# Mutating a nanobody against a HEPN domain-containing protein

The target is a HEPN domain-containing protein from the TACK group: MDAFKVLEDARRILSRAFEELRESVKSGDALRVRDACEKGWLATVKAVDALLLNYGFEESKTHIDRRRKLRDLSRKVREVAELGIYDRVEARRSTLHSDGFHSGILTHEEVEEELRKVKKLIEDIEKLIKRT

The starting nanobody, numbered sequentially along its chain: QVQLQESGGGLVQPGGSLRLSCAASGTTVGKYRMGWYRQAPGKERELVASISGSGSTRYAESVEGRFTISRDNVKNTLYLQMNSLKPEDTAMYYCRDPVSGSWGQGTQVTVSS

Modelled complex:
């Protein structure tokens, strides 16, 4: 399994999230906004999977397992900790997955801001992968 | 306590070959991604090659096709086979375990006519 391939999957999912958000403006369909949020969260999860795979962790079966592995990686790898990857991922869970998808309370502007944070996260993870 | 011991460096003519070894203790070669890095005088340390726990390899563009990273999980040892060596390959070569953050002491490779 190739970490770059998994990260590219994250990019594709994020691209679809931006598309859903744009389509929600055209259609007025609020469910598309919630779908964009969940796609943004899924892209975040895939980016974490790519990072963990790069360092040699096995595939995560649950969100709790993934979170524990990411915390463990952060304790071991200084640059992962310094980039705040663990905290940034937990923030996306709270905003995109909880507030955005489950509660439906984010505005278009708030969702776009969150998706851009996912884009930056993916870029930072790519840099880490390229250097190892 | 992770310890990494490089060996196999030396002086070699252009076009020659060397095999570097990195004996590891306190970590398991083959569990996490590990790699070889090099630092030429006045330059930053750069990734040369790495190998994942699953065996997936990466190479710097400057060495692809000439260098081969491998490992022996029984001996707990990482290898770098360096063929078609060029003067530009002259550097101190380091083994690294990125998960522990550990580096070896380095082994000098000098390629000169």

All structures and binding changes here are computed predictions, not measurements.

## R33A

Versus the starting design, our first incumbent, R33A is predicted to bind worse. In CDR1, Arg33 hydrogen-bonds to target Asn54, lies against Asn54, Tyr55 and Thr132, and pairs its backbone with that of Tyr55. The alanine variant has no reliable docking, probably because a methyl group leaves too much of that surface uncovered.

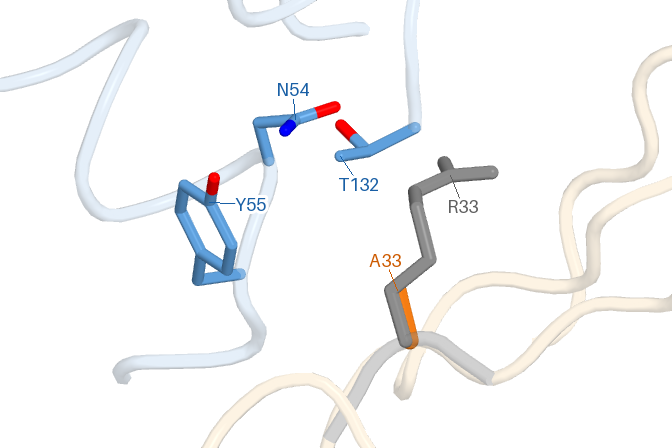
R33A overlaid on the incumbent's pose near target Asn54, Tyr55 and Thr132, with the old side chain gray, the new one orange and target residues blue. Only one of the repeated predictions is pictured each time, with dashes for its possible hydrogen bonds; some don't hold up in repeat predictions, and the text doesn't count them.

## Y32N

Y32N pushes predicted binding downward. Tyr32, also in CDR1, rests against target Phe57, whereas the asparagine variant cannot be placed with confidence. A small polar amide is presumably a poor partner for a phenyl ring.

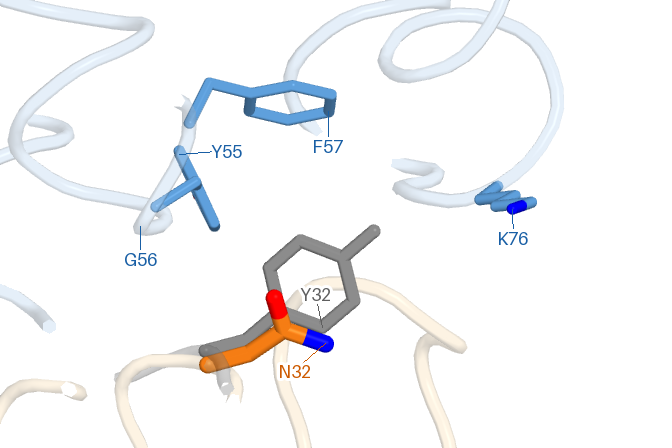
Y32N beside target Tyr55, Gly56, Phe57 and Lys76.

## S50Y and R58N

Between S50Y with R58N and the incumbent, the predicted advantage goes to the incumbent. In CDR2, Ser50 hydrogen-bonds to the backbone of target Thr132, while Arg58 touches Phe4 and bonds to Asn54 and the backbones of Ile129 and Thr132. The variant's placement is uncertain; tyrosine's bulk, asparagine's short reach or both could be responsible.

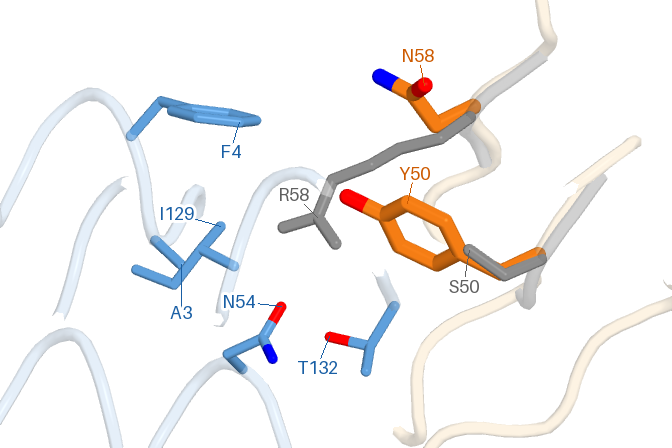
S50Y and R58N overlaid on the incumbent's pose near target Phe4, Asn54, Ile129 and Thr132.

## Y32F and R33K

Next come Y32F and R33K, which together hurt predicted binding. Phenylalanine keeps the ring that meets target Phe57, and lysine keeps the positive charge beside target Asn54. Yet no convincing complex forms, and the old contacts do not reveal which conservative change matters.

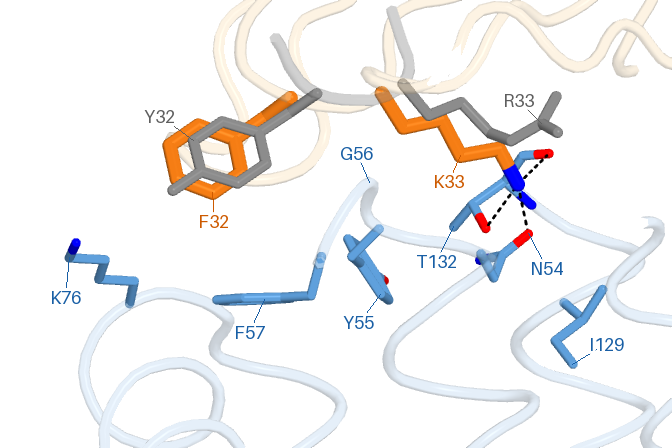
Y32F and R33K among target Asn54, Tyr55, Phe57 and Thr132.

## R33W and R58Q

Against the incumbent, R33W with R58Q is expected to bind more weakly. Both arginines that hydrogen-bond to target Asn54 are replaced, and the binding mode becomes unclear. Tryptophan may be too broad for its site, or neutral, shorter glutamine may miss the target backbone at Ile129 and Thr132.

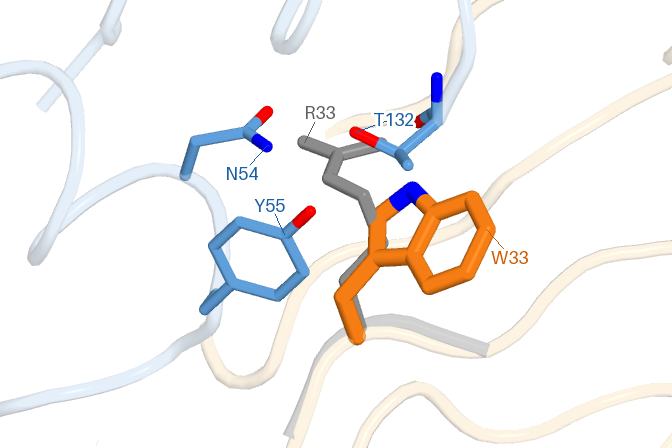
R33W overlaid on the incumbent's pose near target Asn54, Tyr55 and Thr132.

## K31T and R33H

K31T with R33H lowers computed binding and leaves the docking unresolved. Lys31, in CDR1, only grazes target Gly56, while Arg33 is closely engaged with Asn54, Tyr55 and Thr132. Histidine's ring may fit that patch poorly, but a cost from threonine cannot be excluded.

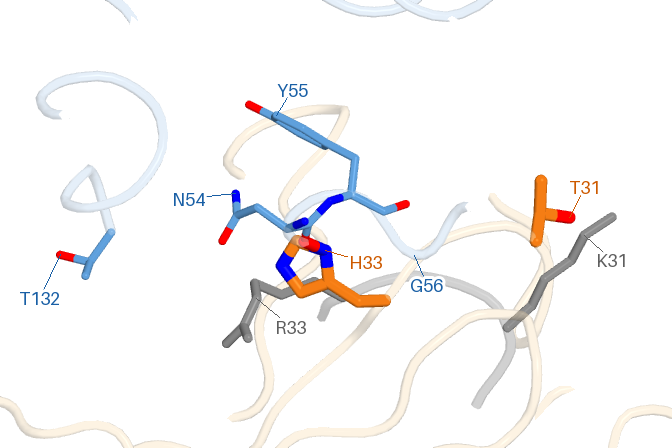
K31T and R33H beside target Asn54, Tyr55, Gly56 and Thr132.

## Y32F and S54P

Y32F with S54P versus the incumbent: the prediction favors the incumbent, and the variant finds no dependable orientation. The ring facing target Phe57 loses its hydroxyl, and binder Ser54 had no lasting target contact to lose. Proline might distort CDR2, although Y32F could also contribute.

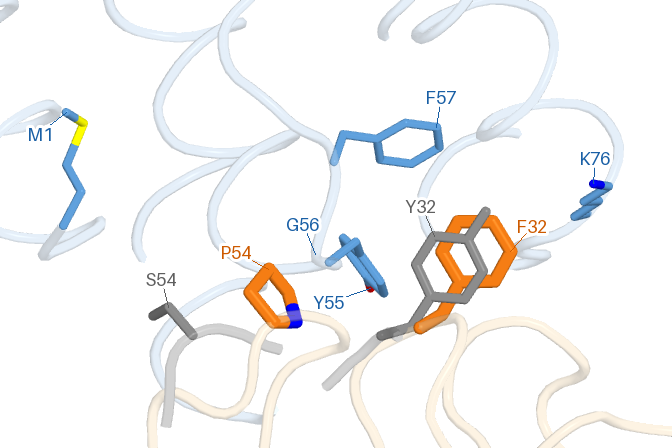
Y32F and S54P with target Met1, Tyr55, Gly56 and Phe57.

## S50I

Consider S50I on its own: it harms predicted binding. Isoleucine lacks the hydroxyl that serine can offer the backbone of target Thr132, and the complex is no longer well defined. As with the earlier tyrosine, a larger side chain may crowd this close polar contact.

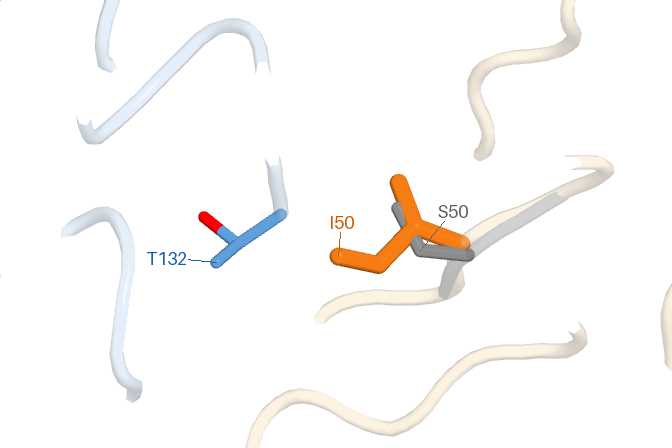
S50I overlaid on the incumbent's pose beside target Thr132.

## R33I and R58K

Compared with the incumbent, R33I with R58K is predicted to bind better. Ile33 gives up arginine's hydrogen bonds to target Asn54 but still nestles against Asn54, Tyr55 and Thr132 and keeps the backbone pairing with Tyr55. Lys58 retains the bonds to Asn54 and the backbones of Ile129 and Thr132, though not the Phe4 contact in this model.

The inference is that fit matters more than charge at binder position 33, while a long cation suits the oxygen-rich site facing position 58. Neither mutation can take sole credit, and both enter the new incumbent.

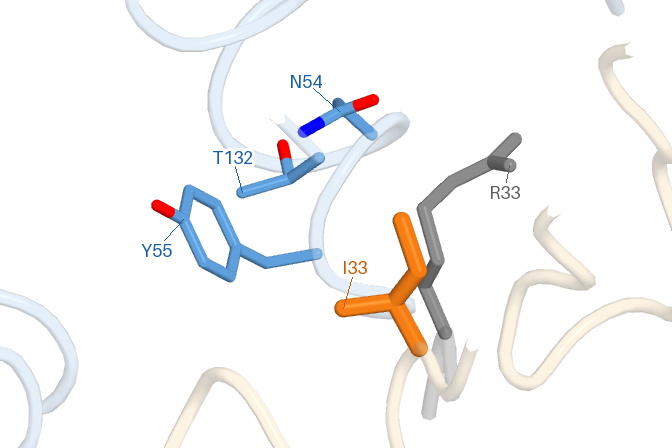
R33I against target Asn54, Tyr55 and Thr132.

## Y32W and S54Y

Y32W with S54Y moves predicted binding upward. Trp32 keeps the contact with target Phe57 and extends to Gly56. Binder position 54, previously unengaged, now lays a tyrosine against target Leu53, Gly56, Phe57 and Glu58 and hydrogen-bonds to the backbones of Phe57 and Glu58.

Glycine leaves a loop's backbone exposed, which plausibly lets flat rings approach closely. The separate contributions are unknown, and both mutations are carried forward.

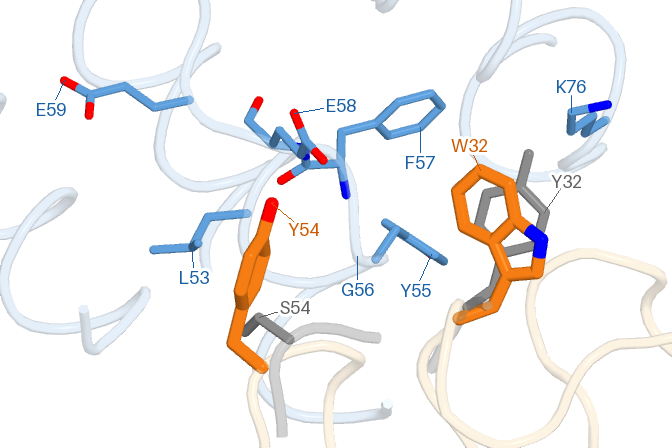
Y32W and S54Y around target Leu53, Gly56, Phe57 and Glu58.

## V99L

Between V99L and the incumbent, the computed advantage lies with the variant. In the incumbent, Val99 of CDR3 touches only target Lys76; the longer leucine also reaches Tyr55. Covering that ring and the lysine's hydrocarbon stem apparently outweighs binder Tyr54 no longer resting against target Glu58. Leu99 is kept.

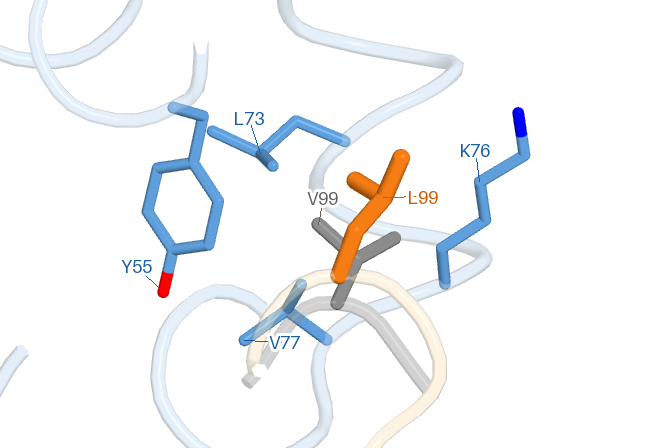
V99L beside target Tyr55, Leu73, Lys76 and Val77.

## S56K and L99Q

Now take S56K with L99Q, which badly hurts predicted binding. Ser56, in CDR2, only brushes target Met1 and Asp2, while Leu99 covers Tyr55 and Lys76. The variant has no trustworthy docking. A polar amide may suit the leucine's nonpolar site poorly, but the added lysine could share the blame.

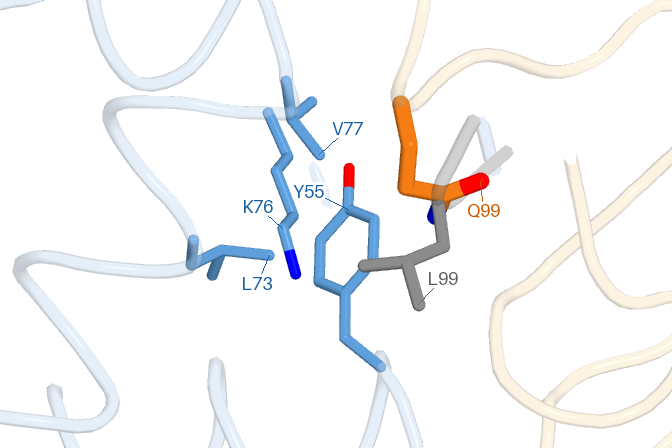
L99Q beside target Tyr55, Leu73, Lys76 and Val77.

## K31S

Versus the incumbent, K31S is predicted to bind far worse, with no settled binding mode. Lys31 makes only glancing contact with target Tyr55 and Gly56, which does not explain so large a loss. Its charge or its influence on the shape of CDR1 may matter.

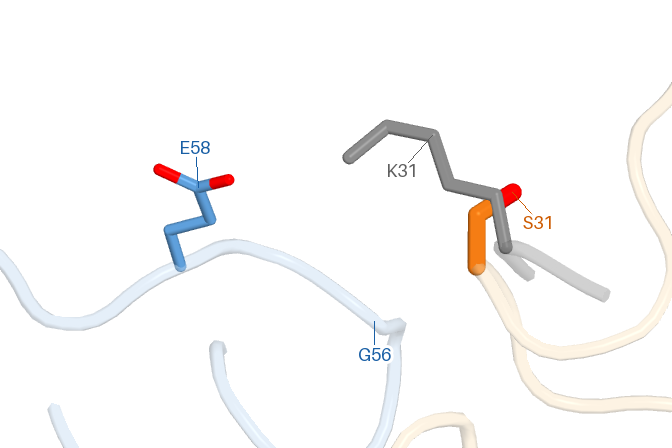
K31S near target Gly56 and Glu58.

## P98I

P98I drives computed binding sharply downward. Isoleucine touches target Thr132 just as the CDR3 proline does, but framework Tyr37 loses its hydrogen bond to the backbone of target Arg131. Proline's rigidity may hold the loop in a shape that permits this bond.

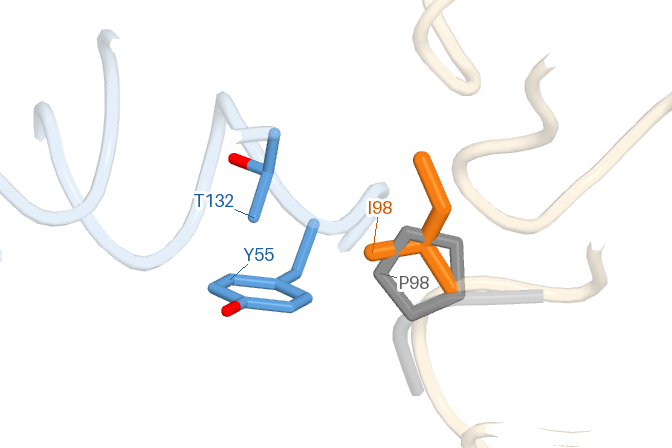
P98I beside target Tyr55 and Thr132.

## K31N

K31N versus the incumbent: a large predicted advantage to the incumbent. The variant cannot be docked reliably, although lysine only skims target Tyr55 and Gly56. Asparagine, like serine and threonine, is shorter and neutral, so length or charge may count, but the contacts do not say why.

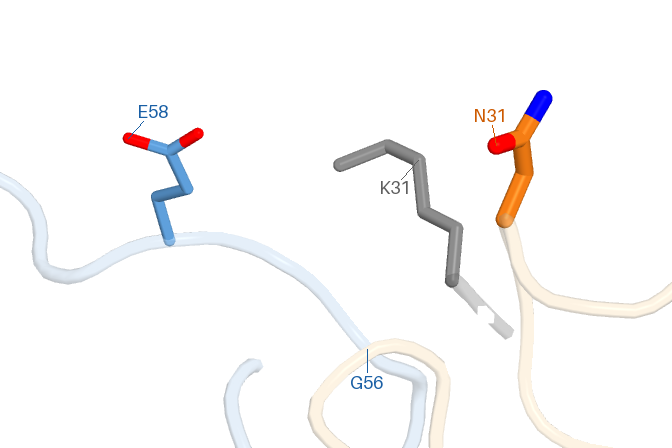
K31N near target Gly56 and Glu58.

## S56R and K58Y

Consider S56R with K58Y: predicted binding suffers greatly, and the complex is poorly defined. Ser56 sits at the fringe, by target Met1 and Asp2. Lys58, which touches Phe4 in the current incumbent, bonds to Asn54 and the backbones of Ile129 and Thr132. A rigid, neutral tyrosine probably cannot reproduce that network, though the new arginine may also interfere.

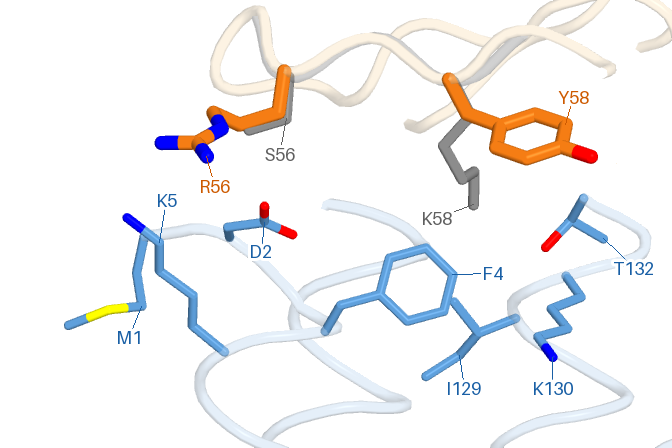
S56R and K58Y overlaid on the incumbent's pose near target Met1, Asp2, Phe4, Ile129 and Thr132.

## What the target wants from a binder

The best design carries Y32W, R33I, S54Y, R58K and V99L: QVQLQESGGGLVQPGGSLRLSCAASGTTVGKWIMGWYRQAPGKERELVASISGYGSTKYAESVEGRFTISRDNVKNTLYLQMNSLKPEDTAMYYCRDPLSGSWGQGTQVTVSS

It is predicted to bind far better than the starting nanobody, with moderate confidence in the modelled interface.

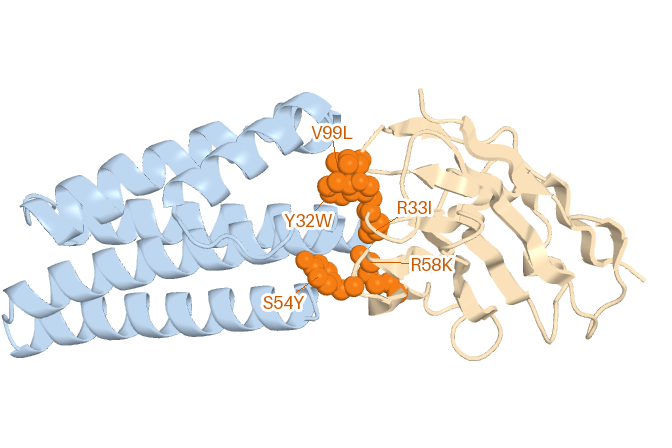
The final complex, with the target pale blue, the binder pale orange and the side chains that differ from the start as orange spheres.

Along the target stretch from Leu53 to Phe57, the predictions favor close coverage by rings and hydrocarbon. Binder Trp32 and Tyr54 meet the Gly56–Phe57 loop, with Tyr54 also bonding to its backbone. Ile33 fits against target Asn54, Tyr55 and Thr132, and Leu99 spans Tyr55 and Lys76. Nearby, binder Arg96 forms a salt bridge with target Glu79, though it is never varied.

At the target's C-terminal end, the predictions favor hydrogen bonds to the backbone. These come from a small hydroxyl at binder position 50, a long cation at 58 and framework Tyr37, while Leu47 and Pro98 flank target Thr132.

Single mutations argue against alanine at binder position 33, asparagine at 32, isoleucine at 50 or 98, and serine or asparagine in place of Lys31, despite its light contact. Paired mutations warn less firmly against neutral residues at 58, rings or lysine at 33, phenylalanine at 32, proline at 54, long cations at 56 and glutamine at 99.